# Mutating a minibinder against a nucleotidyltransferase domain

The target is a nucleotidyltransferase domain-containing protein from Eubacteriales.

Target sequence: MLEDFINTLKELSENDPYIESVIIVGSYARGTNKKSSDLDIVIITSNKKEMITNQNFIQGFGDVSQKRTEYYGACTSVRVWYKNGQEIEFGFVEPSWIEKPLDNGTNKVLSDGYKIVLDKKRHFENLIL

Starting binder sequence: RVDVKDVLDILDPAGLESVKLKRDEDGDLYYVLAFRDDDGDEHVIYSPASDENAEIVEDLLNR

Structure prediction before any mutation:
């Protein structure tokens, strides 16, 4: 279940030349998740606008029942409800989101707990919070 | 937060369903714009209540 999702996430992300890093955040990263918890993913991509307008990546995890896109600024969140009952929030950010020194928003997200799924550009190597 | 003009490149103004004005914890005003696209999916935009964004919001509401 979660293992299958992570394997699919790694495979799709490895095959996308614009995706630079993928991390898990939120309750799943902290290990405080419950059965009802959504899965929170941050995707660092140099092609953010295209990924938001082209939904192929999101559809790679299953059949979509509905989705809701929220435009916060540096992050654009796509929350997806799949027909199998999974709820996943994909936070798309550009590489500037992880530029050092980190802005306060990024620092707070990472300090609250994250787990690396994939890090092609070494954005998280030797990261000091 | 996102300037309204930047989102209108990808969202049809005809899909606008609501505009709300809210105040954050620091006391700053911002708009919450909710759009529905042709597929029925919701898009929610959080925009600062700058003079430029206020002018665009006014134009959207008076269409």

Every structure and outcome here is a computed prediction, not a laboratory measurement.

## The binder's third strand

The binder's V44 rests against the target's R68 and forms backbone hydrogen bonds with the target's T69 and Y71. What is the likely effect of V44P?

A large predicted loss in binding, so the starting design stays. The binder can no longer be placed on the target with confidence. Proline lacks a backbone NH and fits poorly in a strand, so it probably disrupts the pairing between binder and target strands.

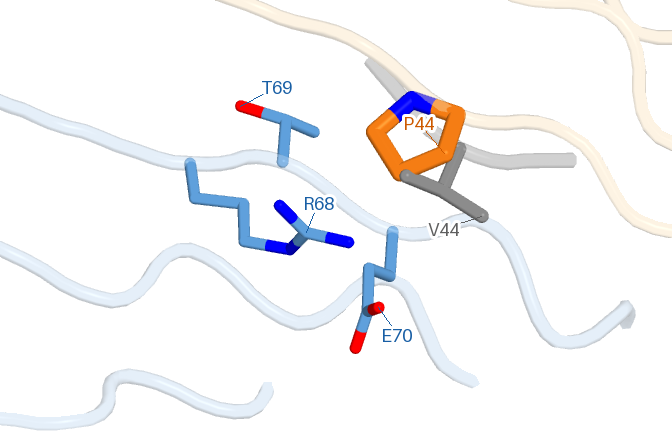
V44P beside the target's R68, T69 and E70, with the old side chain gray, the new one orange and target residues blue. Dashes in these pictures mark polar contacts in a single prediction; a bond that most other predictions lack is treated as absent in the text.

Further along, the binder's Y46 forms a backbone hydrogen bond with the target's Y71 and lies against its Y72. How would you characterise the outcome of Y46F?

Predicted binding is about unchanged, and Y46 stays. Phenylalanine keeps the same contacts, suggesting that the hydroxyl adds little at this step.

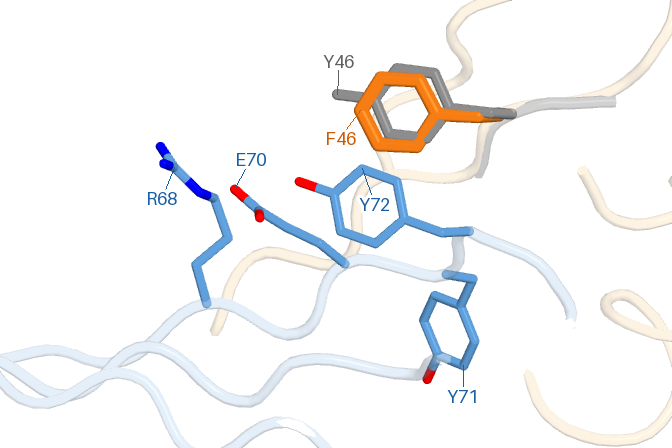
Y46F with the target's R68, E70, Y71 and Y72.

## The N-terminal loop and the strand pairing

The binder's R1 makes a backbone hydrogen bond with the target's Y72. Would R1W be expected to raise or lower binding?

Lower it, by prediction, so R1 remains. The backbone bond survives, and the binder's V2 and I10 gain contacts with the target's Y72 and K49, respectively. These contacts do not explain the decline.

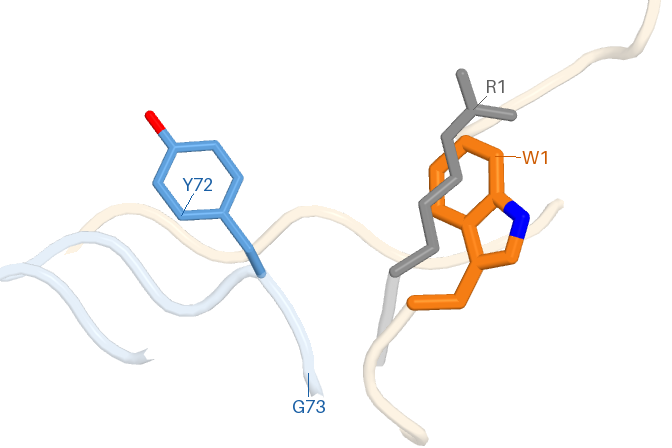
R1W near the target's Y72 and G73.

Back in the strand, the binder's V44 touches the target's R68 while its backbone pairs with T69 and Y71. If we swap in V44I, does the binder hold on any differently?

Yes, it is predicted to hold on better, and this becomes the best design so far. I44 keeps those contacts and also reaches the target's E70. Elsewhere, the binder's I10 now meets the target's K49 and T53, while the binder's E42 loses its salt bridge to R68. Isoleucine shares valine's strand-friendly β-branching, and its extra carbon probably covers more of the target's surface.

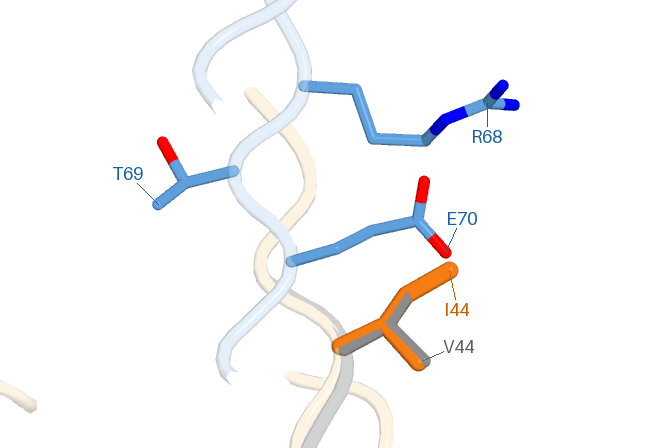
V44I with the target's R68, T69 and E70.

The binder's D3, in the N-terminal loop, has no lasting contact with the target. Is binding lost with D3N?

No, it is predicted to be preserved, though the mutation is not kept. N3 also makes no regular contact, so the charge here seems to matter little.

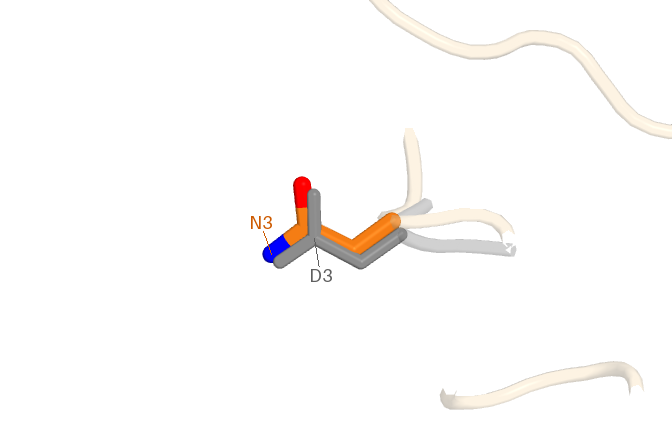
D3N, with no target residue near enough to draw.

The binder's I44 lies against the target's R68 and E70 and pairs through its backbone with T69 and Y71. Is I44K an upgrade?

No, it is a predicted downgrade, and I44 stays. Lysine retains the backbone bonds but loses the side-chain contacts, and no salt bridge to the target's E70 appears. A branched, nonpolar residue probably suits the hydrocarbon stems of R68 and E70 better than a flexible, charged one.

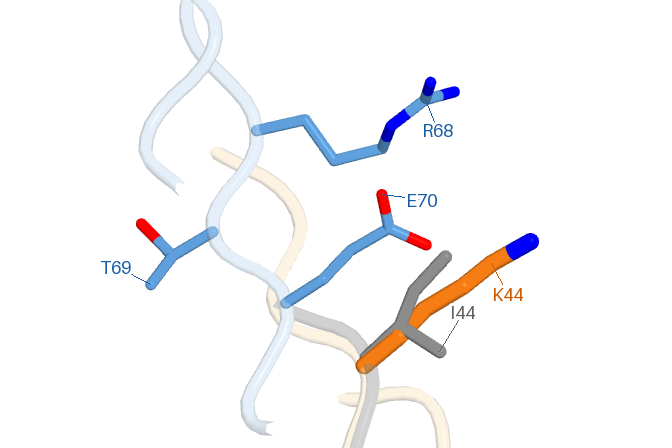
I44K with the target's R68, T69 and E70.

## The binder's helices and loops

The binder's D59, in the second helix, does not consistently touch the target. What is the likely effect of D59A?

No real change in predicted binding, so D59 remains. Alanine makes no lasting contact either, as expected for a position outside the interface.

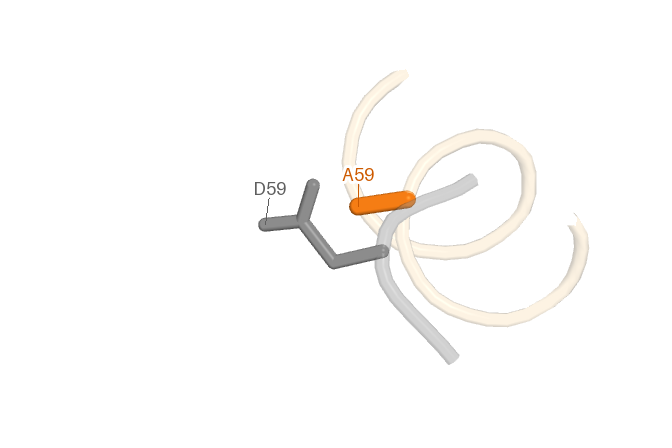
D59A, with no target residue close enough to show.

In the first helix, the binder's V7 sits against the target's Y71. How would you characterise the outcome of V7I?

Modelled binding is essentially unchanged, and V7 stays. I7 still meets Y71, while the binder's I10 loses touch with the target's T53. The extra carbon appears to offer no net benefit here.

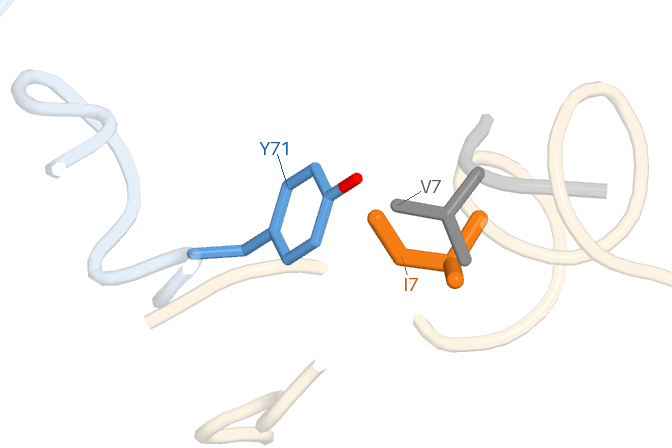
V7I beside the target's Y71.

On the same helix, the binder's D9 forms a salt bridge with the target's K49. Relative to the best design so far, would D9E be expected to raise or lower binding?

Neither; the prediction is about level, and D9 stays. Glutamate makes the same salt bridge, so either length of acidic side chain seems able to reach the lysine.

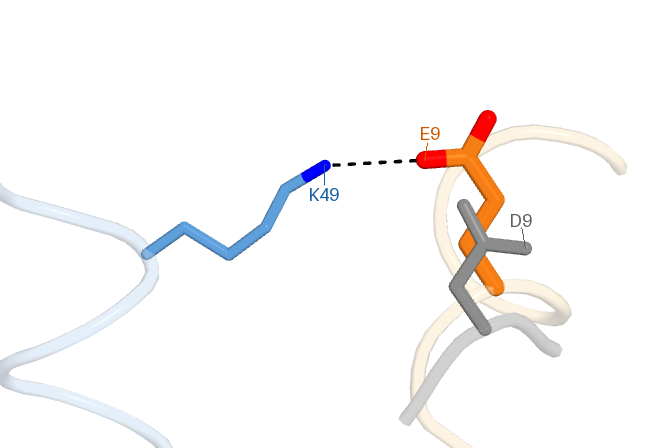
D9E beside the target's K49.

The binder's L11, in a loop, only grazes the target's Y71. If we swap in L11Y, does the binder hold on any differently?

Yes, its predicted hold weakens, and the mutation is dropped. Y11 also just brushes Y71, while the binder's H43 and I45 lose their packing against the target's T69 and Y71, respectively. The bulky ring may disturb the fit of the nearby strand.

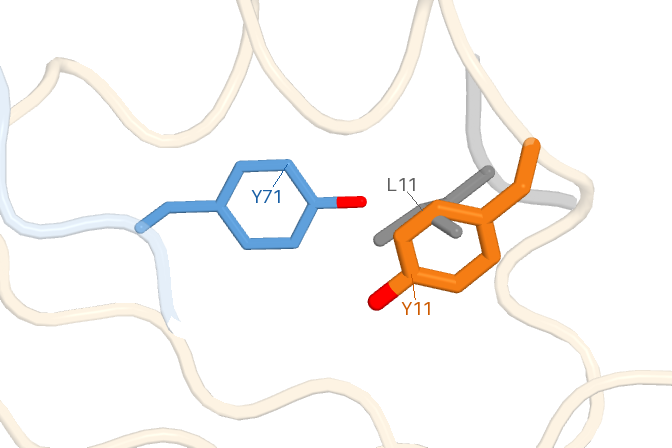
L11Y near the target's Y71.

At the start of the chain, the binder's R1 hydrogen-bonds through its backbone to the target's Y72. Is binding lost with R1Y?

Yes, predicted binding declines sharply, and R1 stays. The backbone bond persists, and the binder's I10 loses contact with the target's K49, which hardly explains so large a drop. Since tryptophan also fares worse here, arginine's charge or flexibility may matter in a way the contacts do not reveal.

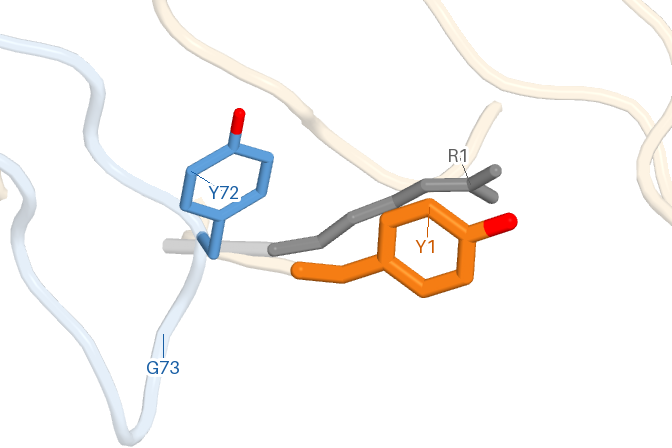
R1Y near the target's Y72 and G73.

The binder's I10, in the first helix, leans on the target's helical K49 and T53. Is I10L an upgrade?

No, it is predicted to be more of a sidegrade, and I10 remains. Leucine touches T53 but not K49, suggesting that the K49 contact is not decisive by itself.

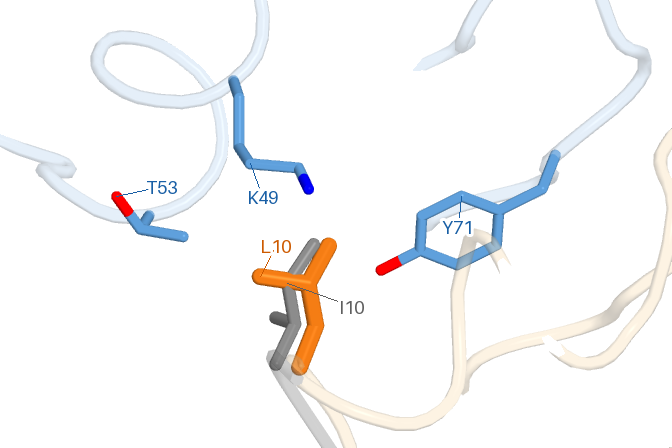
I10L with the target's K49, T53 and Y71.

## Around the target's Y71 and the binder's first helix

In the third strand, the binder's I45 presses against the target's Y71. What is the likely effect of I45V?

A predicted gain in binding, making V44I+I45V the best design so far. V45 still touches Y71, and the binder's L11 now settles against that residue too. Valine keeps the β-branching, and its smaller size may let neighbouring side chains close around the ring.

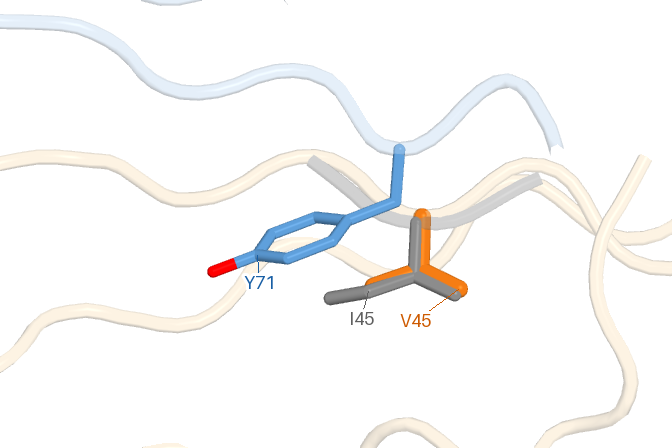
I45V beside the target's Y71.

In this new background, the binder's D9 makes only glancing contact with the target's K49. How would you characterise the outcome of D9E now?

Predicted binding is about unchanged, so D9 stays. The longer glutamate forms a salt bridge with K49, but such pairs often add little when exposed to water, which may be the case here.

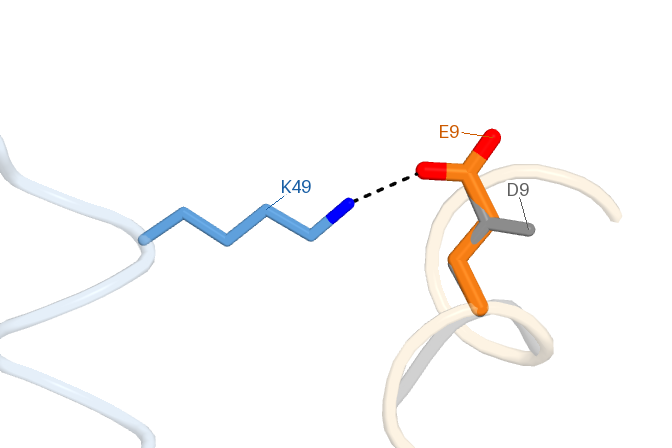
D9E with the target's K49.

The binder's K5, also in the first helix, has no regular partner on the target. Would K5R be expected to raise or lower binding?

Neither; computed binding stays much the same, and K5 remains. Arginine keeps the positive charge and likewise finds no partner, so the interface is probably undisturbed.

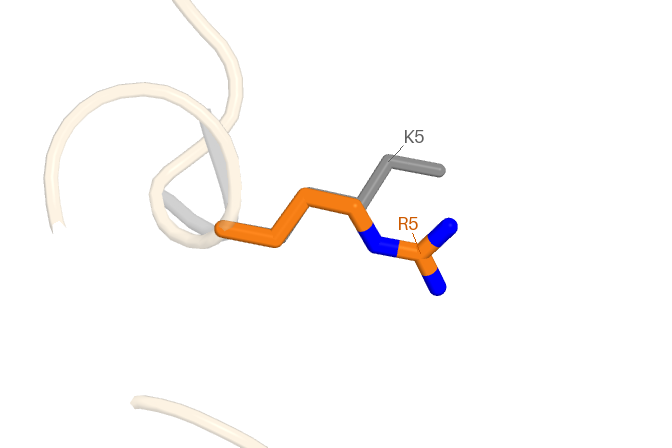
K5R, with no target residue within drawing range.

The binder's loop residue L11 now rests on the target's Y71. If we swap in L11V, does the binder hold on any differently?

Not really; its predicted hold is about as before, and L11 stays. Valine keeps the contact, and the binder's I10 also reaches Y71. This position seems to tolerate a smaller aliphatic residue more readily than the tyrosine tried earlier.

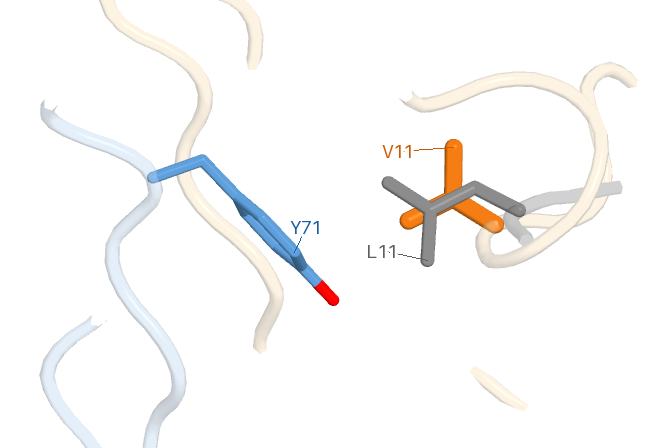
L11V beside the target's Y71.

## The whole interface

The best design overall is V44I+I45V. It is predicted to bind better than the start, and its interface is modelled with confidence.

Final binder sequence: RVDVKDVLDILDPAGLESVKLKRDEDGDLYYVLAFRDDDGDEHIVYSPASDENAEIVEDLLNR

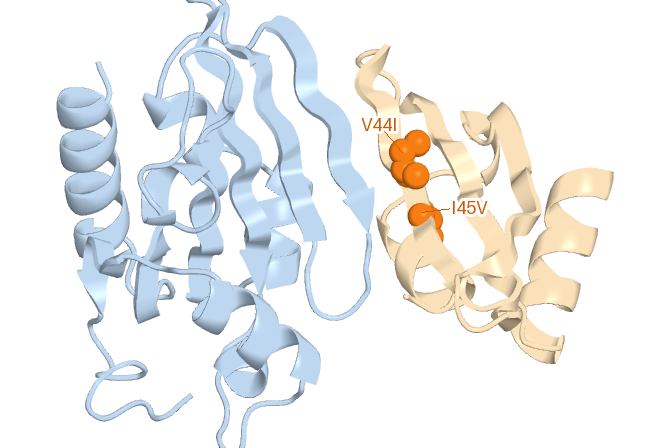
The final complex, with the target pale blue, the binder pale orange and the side chains changed by V44I+I45V as orange spheres.

The predictions favor a binder that pairs with the target's strand, with binder positions 42, 44 and 46 making backbone hydrogen bonds to the target's T69 and Y71. Position 44 does best with isoleucine, which lies against the target's E70 in the final model. Valine is less favorable there, lysine is to be avoided, and proline especially so. Position 46 accepts tyrosine or phenylalanine against the target's Y72. The binder's D41 forms a salt bridge with the target's K67, and the binder's H43 hydrogen-bonds to Y71, though no step tests either residue.

They also favor a snug, nonpolar setting for the target's Y71, supplied by the binder's V2, V7, L11 and V45. Valine is preferred to isoleucine at 45, either serves at 7, and position 11 takes leucine or valine but fares worse with tyrosine. Nearby, isoleucine or leucine at binder position 10 suits the target's helix at T53.

Finally, the predictions favor keeping arginine at binder position 1 and avoiding tryptophan or tyrosine there. The mutations tried at binder positions 3, 5, 9 and 59 make little difference to predicted binding, even when one adds a salt bridge.